The target is tRNA-dihydrouridine synthase from Eubacteriales.

Target sequence: MKYYLAPLEGITTYIYRRAYHTHYRPMEKYFTPFLVPHTKKDFNTREKNDILPEHNPDMYLVPQILANDAKGFLDTVEKLKMYGYDEVNLNLGCPSKTVVSKGRGSGFLIHTEKLERFLDEIYAKADVKISIKTRIGKYDADEWGQLLDIYNKYPVEELIVHPRVQQQFYKGHPDLDAFADAVKECRHPLCYNGDIFTVEDMERLKKRFPEISCVMLGRGILRNPELTDIIESGGGRIDVKKLRAFHDQIFQDYQEVSSGDKNVLFKMKELWCYLGTLFQDKEKQLKKIRKAEKLDRYEVAVEEILYF

Starting minibinder: MTMKEELKELLKVIKENGLEDVLEELKDQFGYDDLIMFLYVFYFMYGDDLKKMSSEEIRKKLEELQERMMKNGDY

In silico complex, binder last:
Amino acid sequence: MKYYLAPLEGITTYIYRRAYHTHYRPMEKYFTPFLVPHTKKDFNTREKNDILPEHNPDMYLVPQILANDAKGFLDTVEKLKMYGYDEVNLNLGCPSKTVVSKGRGSGFLIHTEKLERFLDEIYAKADVKISIKTRIGKYDADEWGQLLDIYNKYPVEELIVHPRVQQQFYKGHPDLDAFADAVKECRHPLCYNGDIFTVEDMERLKKRFPEISCVMLGRGILRNPELTDIIESGGGRIDVKKLRAFHDQIFQDYQEVSSGDKNVLFKMKELWCYLGTLFQDKEKQLKKIRKAEKLDRYEVAVEEILYF
Amino acid sequence: MTMKEELKELLKVIKENGLEDVLEELKDQFGYDDLIMFLYVFYFMYGDDLKKMSSEEIRKKLEELQERMMKNGDY
Repeated sequence: MKYYLAPLEGITTYIYRRAYHTHYRPMEKYFTPFLVPHTKKDFNTREKNDILPEHNPDMYLVPQILANDAKGFLDTVEKLKMYGYDEVNLNLGCPSKTVVSKGRGSGFLIHTEKLERFLDEIYAKADVKISIKTRIGKYDADEWGQLLDIYNKYPVEELIVHPRVQQQFYKGHPDLDAFADAVKECRHPLCYNGDIFTVEDMERLKKRFPEISCVMLGRGILRNPELTDIIESGGGRIDVKKLRAFHDQIFQDYQEVSSGDKNVLFKMKELWCYLGTLFQDKEKQLKKIRKAEKLDRYEVAVEEILYF
Repeated sequence: MTMKEELKELLKVIKENGLEDVLEELKDQFGYDDLIMFLYVFYFMYGDDLKKMSSEEIRKKLEELQERMMKNGDY
């Protein structure tokens, strides 16, 4: 089984990706949080930090681009080529209202004529591999057949499918019948994305699709960074020493780049919102993390969770 | 204060500040477990500051987290 780490805006920064790649089973691919094209000559500091090769050692990193105009997409590709990238990923899946209202992400999927013109131009002009992360439509799963026909017309490097429509957001369940249509009819390598949190979720997917070879994991990894190891072993306990090493690297790296202790604590607390689900019996200790206003108090609180 | 008590307090603050429209929208966008996770994250990050925030500030933070979690949930 190949595993990809999903691009999670604001979370899967180079700091998170680097720590994950160091301490857990290496992913086959990593993806940047999406880049939105802009007219400036170079990437801003935050964007640069995510894409600099020295910040992403020993990993296969694919920059994700959120665009609906070919010029913006292609200009961004030219900037990324200067950093040595030879694959980019097109975001056609993001369901957020601010993205969708601009006709981007999964909001692009209803505009099939514009989508074809966009794909015509980017595949003709981009001198890099282009993979796609897509939802199955905007309003209804019946849209999926046409989208598959469109994608089959281009040299798509890989199709990563989250089988929900935009209008679902994250409600309901992924449509495995829609994914089955892609397994049958897609001419490109496929990757499944959506609702893999447990070994049982993975076993249900494999039972339905015995030949599935690639999955992309998002929130399942945020809740449990060992999820891939647990899937491969058929179950297991959390290695708290590994989690501590992972945490400590992220904590130290944010201290080196953040403008102050409050910013570091905000970032670490955000991660603990998800990691805390592993420690449901430690509500008192999690409360100490939430209430910590200084790094030394934070460290004491974390020690009470990870060494007990 | 327990997790259950913290969520009850947050729901009361939402109601008292006239923010039920945001809560109803969240219910339409997330399944039950994800909605509970949203409320937990919000209280974890902002719960101690709620008394100091105006209704407009609370709405802005709720909507910012909603956007962030929509972009974080492409799993």

All structures and outcomes here are computed predictions, not experimental measurements.

## Candidate 1: positions 37 and 74

What happens when the binder takes M37N in helix 3 and D74Y in its C-terminal tail?

Result: Computed binding goes down against the starting design, which stays the reference, meaning the best design so far. Met37 rests on the target's Tyr274 and Thr277, whereas Asn37 makes only glancing contacts. Tyr74 finds new packing but gives up Asp74's salt bridge to target Lys133. Either loss could be responsible.

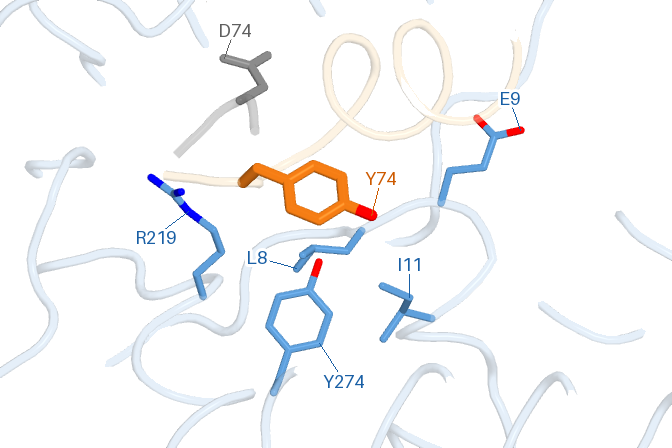
D74Y near target Leu8, Ile11, Arg219 and Tyr274, with the old side chain gray, the new one orange and target residues blue. Only one of the repeated predictions is pictured each time, with dashes for its possible hydrogen bonds; only those that persist from model to model count as bonds in the text.

## Candidate 2: positions 40 and 67

How does the binder fare with Y40F in helix 3 and E67T in helix 4?

Result: The calculation strongly disfavors the pair. Glu67 hydrogen-bonds to the target's Ser96 and Thr98, which the shorter threonine hardly reaches. Position 40 also loosens against target Cys273, so the blame may be shared.

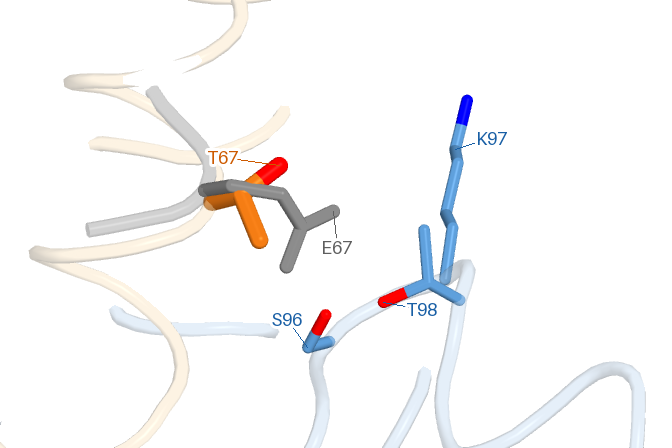
E67T beside target Ser96, Lys97 and Thr98.

## Candidate 3: positions 34 and 72

What comes of D34A in helix 3 with N72T at the end of helix 4?

Result: Computed binding drops. Alanine cannot keep Asp34's salt bridges to the target's Arg219 and Arg223. Thr72 adds packing on target Leu8 and Ile11, but the lost charge pairing plausibly matters more.

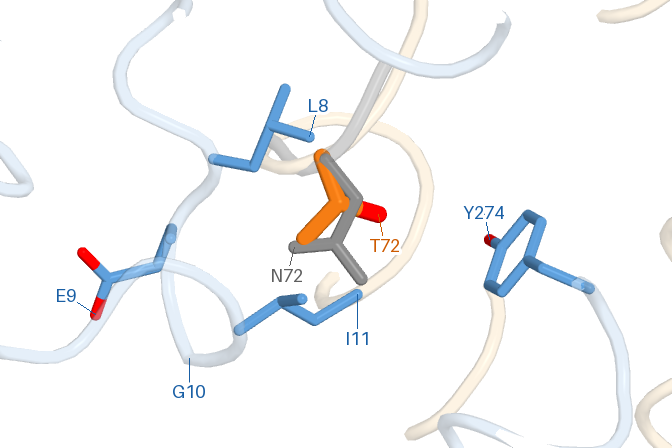
N72T among target Leu8, Glu9 and Ile11.

## Candidate 4: positions 73 and 75

What do two tail swaps, G73D and Y75F, do together?

Result: Computed binding goes up, and both swaps enter the reference. Gly73 offers only a backbone hydrogen bond to target Tyr170. Asp73 keeps it and adds salt bridges to the target's Lys133 and Arg135, hydrogen bonds to His162, and packing on Gly93 and Cys94.

Phe75 still lies against target Tyr170 and Arg219, though the backbone bond to Asn193 goes. A carboxylate in a basic pocket is the likelier source of the gain, but neither swap is tested alone.

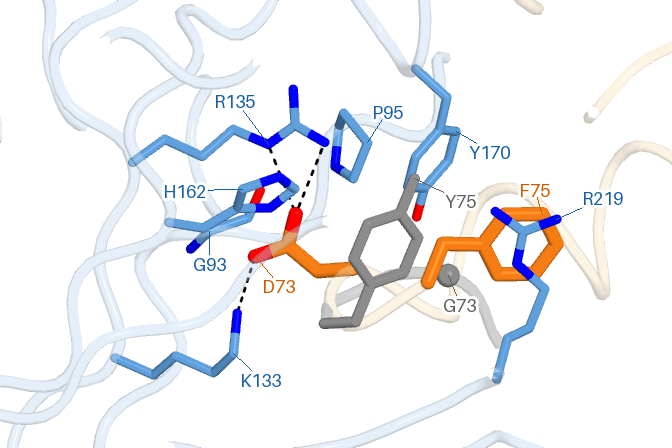
G73D and Y75F with target Lys133, Arg135, His162, Tyr170 and Arg219.

## Candidate 5: positions 71 and 75

Where do K71L in helix 4 and F75A at the tail's tip lead?

Result: Computed binding is essentially unchanged, and the reference stands. Leu71, like lysine, leans on target Phe34. Ala75 loses the ring's contacts with target Tyr170 and Arg219, but its backbone bonds to the target's Asn193 and Asp195, which may compensate.

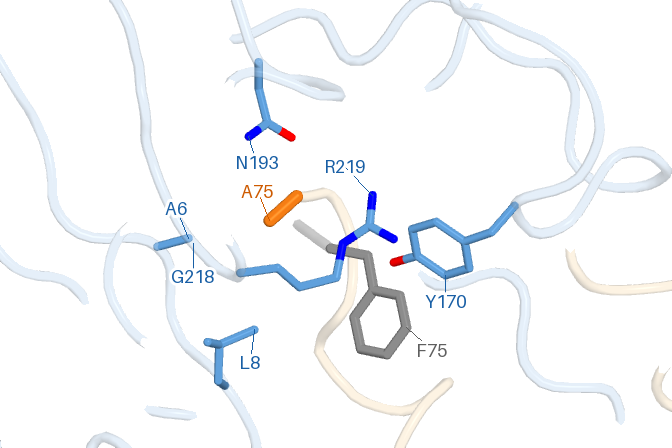
F75A near target Tyr170, Asn193, Gly218 and Arg219.

## Candidate 6: positions 28 and 37

What about D28N in helix 2 alongside M37H in helix 3?

Result: The calculation has no real preference, so neither is kept. Position 28 only grazes target Lys171, charged or not. His37 takes over methionine's contact with target Tyr274, suggesting that a ring fits here too.

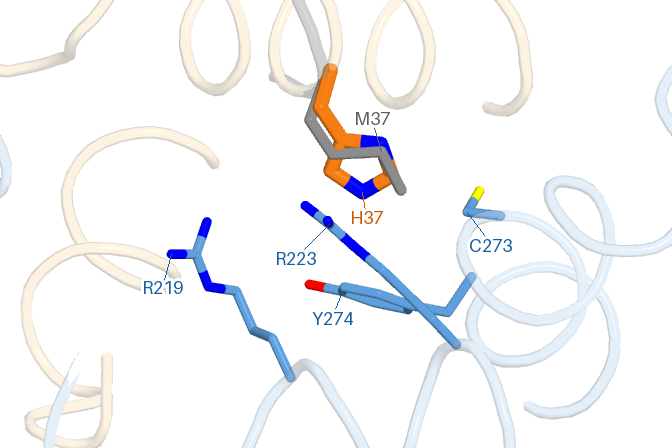
M37H near target Arg219, Arg223, Cys273 and Tyr274.

## Candidate 7: positions 30 and 70

How do F30Y, in the loop after helix 2, and M70P, in helix 4, affect the design?

Result: Computed binding falls sharply. In the reference, Phe30 and Met70 both meet target Tyr170, and Met70 also covers the target's Ser96 and Phe169. The candidate cannot be placed reliably, so its contacts are unknown. Proline lacks the backbone NH that a helix relies on, making it the likelier culprit.

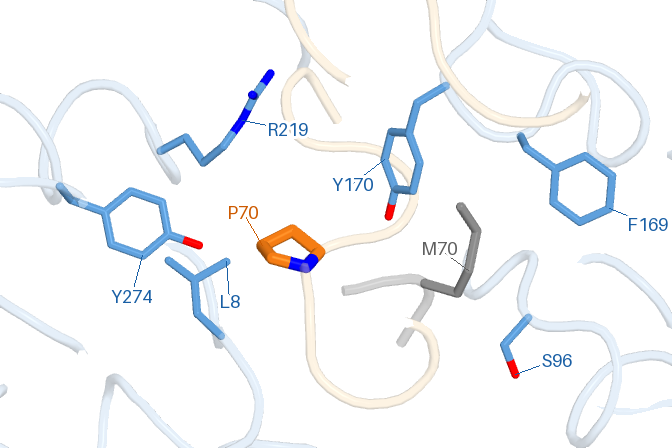
M70P, overlaid on the reference pose, near target Ser96, Phe169 and Tyr170.

## Candidate 8: positions 31 and 75

What follows from G31E in that same loop and F75L in the tail?

Result: Computed binding holds about level, leaving the reference in place. Glu31 reaches the target's Lys171 and hydrogen-bonds to the Gly172 backbone. Leu75 keeps contact with target Arg219 but not Tyr170. These changes may cancel, or each may matter little.

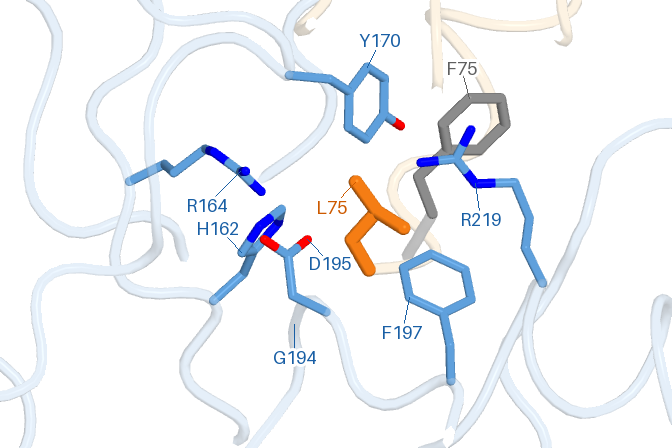
F75L near target Tyr170, Phe197 and Arg219.

## Candidate 9: positions 30 and 46

What is the effect of the loop swap F30W with Y46P in helix 3?

Result: This candidate is disfavored by the calculation. Trp30 still meets target Tyr170, but Pro46 abandons tyrosine's contact with target Phe266. Nearby, the binder's Met45 loses some packing and its Asp48 loses a salt bridge to target Arg290, as might happen if proline distorts the helix.

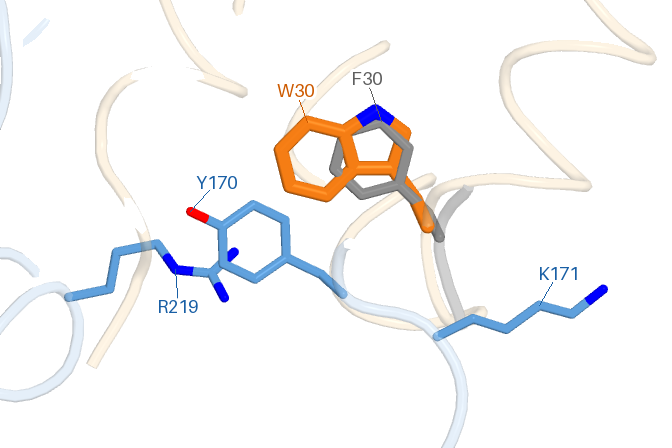
F30W beside target Tyr170, Lys171 and Arg219.

## Candidate 10: positions 34 and 67

How does the design respond to D34W in helix 3 and E67S in helix 4?

Result: Computed binding goes down steeply. Trp34 trades a salt bridge with target Arg219 for packing on Tyr170, while Ser67 loses glutamate's hydrogen bond to target Thr98. Together with candidates 2 and 3, this suggests that both acids matter, though neither is changed alone.

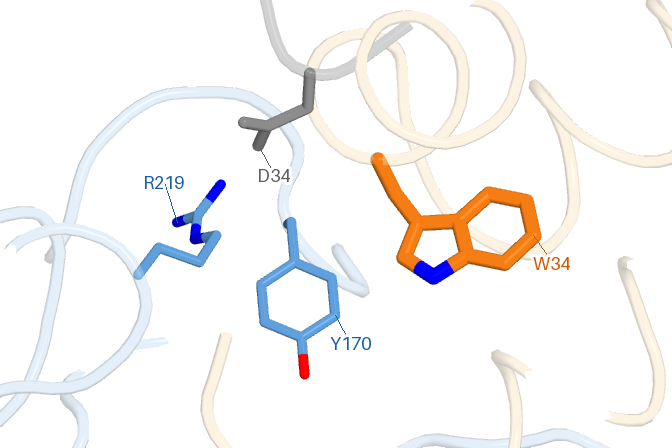
D34W with target Tyr170 and Arg219.

## Candidate 11: positions 41 and 71

What do V41I in helix 3 and K71F in helix 4 bring?

Result: Computed binding hardly moves, and the reference stays. Ile41 extends valine's contact from target Cys273 to Tyr274. Phe71 keeps target Phe34 and exchanges Cys94 for Glu9, Ser96 and Val99. The wider contact brings no evident benefit.

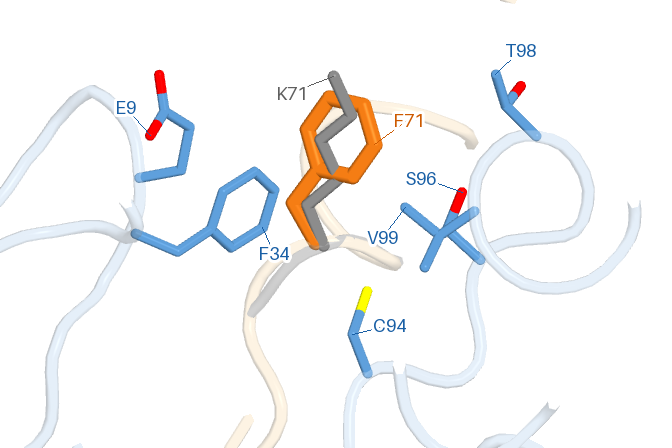
K71F among target Glu9, Phe34, Ser96 and Val99.

## Candidate 12: positions 34 and 48

What if two helix 3 acids are lengthened, through D34E and D48E?

Result: The calculation rates it about even, so the aspartates remain. Glu34 preserves the salt bridge to target Arg219. Glu48 still pairs with target Arg290, though it now only packs against Lys291. Charge seems to count for more than length here.

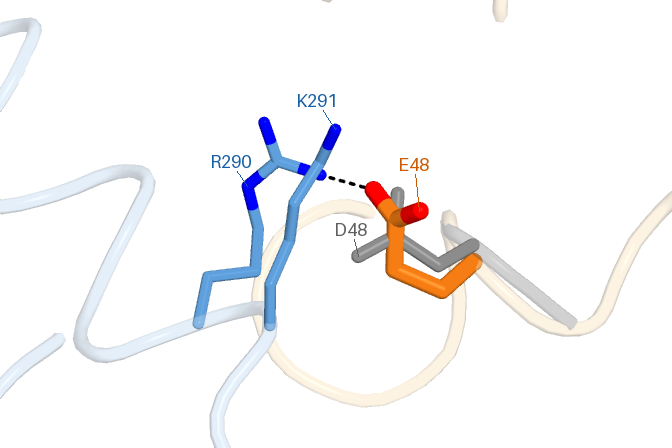
D48E beside target Arg290 and Lys291.

## Candidate 13: positions 37 and 74

How do M37A in helix 3 and D74E in the tail play out?

Result: Computed binding declines. Ala37 no longer reaches target Tyr274, and the binder's Tyr40 slips off target Cys273. Where Asp74 simply rests against target Asn193, Glu74 hydrogen-bonds to it and to Tyr170. The lost helix 3 packing therefore looks the more probable cause.

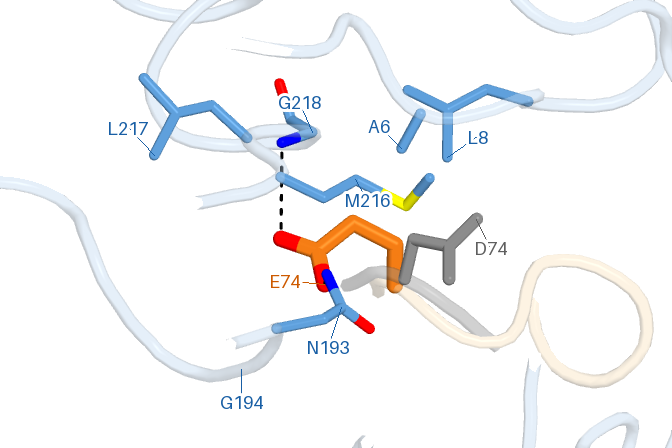
D74E near target Ala6, Asn193 and Gly218.

## Candidate 14: positions 31 and 72

What happens with the loop swap G31D and the helix 4 swap N72P?

Result: The calculation disfavors the combination. Asp31 gains much the same contacts as Glu31 in candidate 8, which points suspicion at the proline. Pro72 loses asparagine's hydrogen bond to the target's Glu9 backbone, and its neighbor Asp73 loses a backbone bond to target Tyr170.

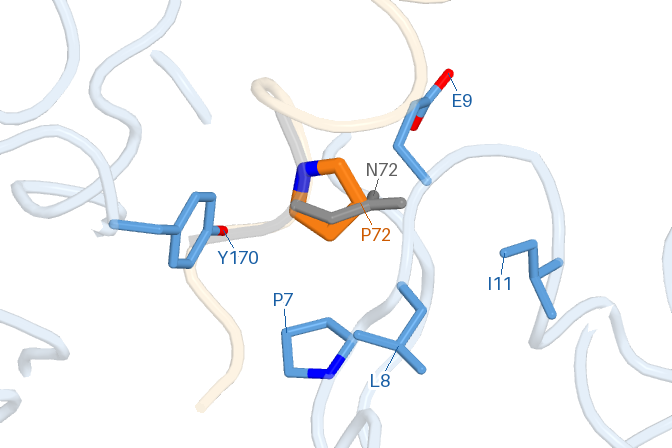
N72P near target Leu8, Glu9 and Tyr170.

## Candidate 15: positions 37 and 72

What comes of M37F in helix 3 with N72S in helix 4?

Result: The pair is favored by the calculation, and both swaps join the reference. Phe37 keeps methionine's contact with target Tyr274 and adds Cys273. Ser72 retains the hydrogen bond to the target's Glu9 backbone, though the one to Tyr170 goes. Fuller coverage by the aromatic ring may explain the gain, but serine could contribute too.

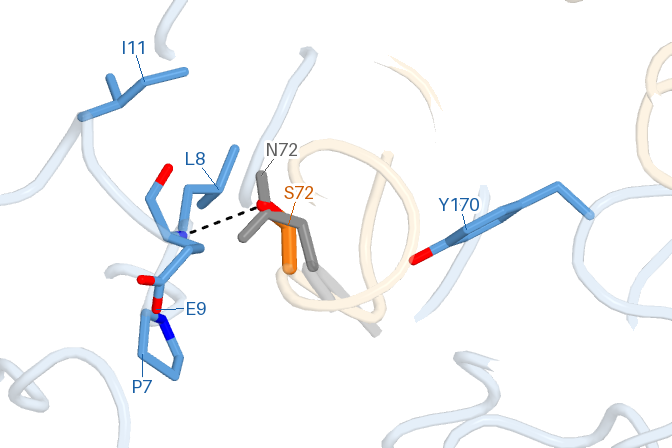
N72S near target Leu8, Glu9 and Tyr170.

## Candidate 16: positions 6 and 71

How does the binder fare with E6M in helix 1 and K71R in helix 4?

Result: Computed binding stays about the same, and neither swap is adopted. Met6 forfeits the salt bridge to target Arg290, while Arg71 forms one with target Glu9, which lysine only packs against. One may offset the other.

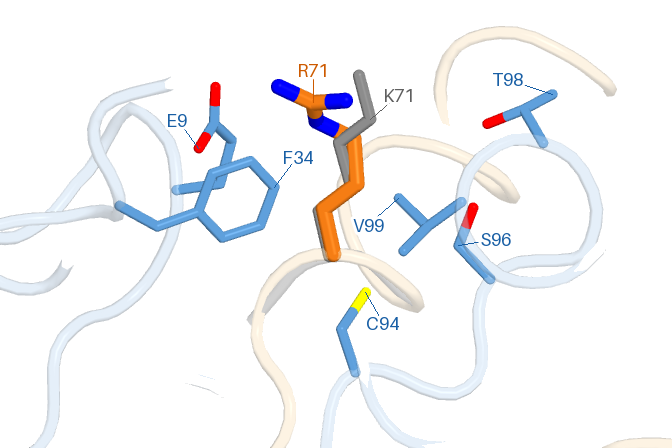
K71R near target Glu9, Phe34 and Cys94.

## What the predictions favor

The best design overall carries M37F, N72S, G73D and Y75F. Its computed binding is above that of the start, and its interface is confidently modelled.

Final sequence: MTMKEELKELLKVIKENGLEDVLEELKDQFGYDDLIFFLYVFYFMYGDDLKKMSSEEIRKKLEELQERMMKSDDF

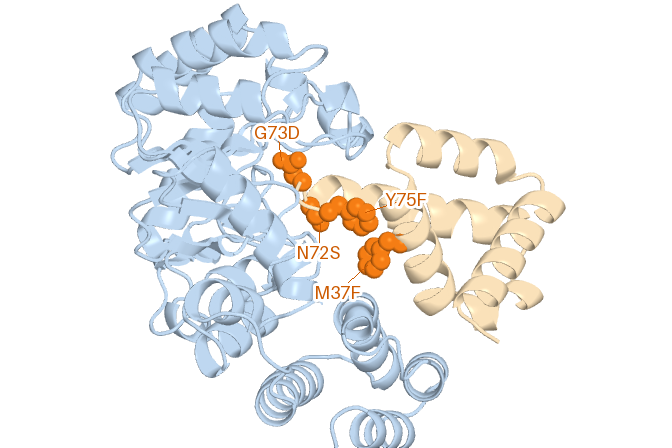
The final complex, with the target pale blue, the binder pale orange and the side chains changed from the start as orange spheres.

Because swaps come in pairs, lessons about single positions are inferences. The predictions favor acids facing the target's basic residues: binder Asp73 at Lys133 and Arg135, and aspartate or glutamate at positions 34 and 48, opposite Arg219 and Arg290. They also favor the long Glu67, which reaches target Ser96 and Thr98, and serine or asparagine at 72 to bond with the target's Glu9 backbone.

For packing, the favored design sets Phe37, Tyr40, Val41, Phe44 and Met45 around target Cys273, Tyr46 on target Phe266, and Phe30 and Met70 on target Tyr170. Binder positions 71 and 75 appear to accept varied side chains.

The calculation disfavors candidates that remove the acid at 34, shorten 67, put alanine or asparagine at 37 while replacing Asp74, or place proline at helical positions 46, 70 or 72.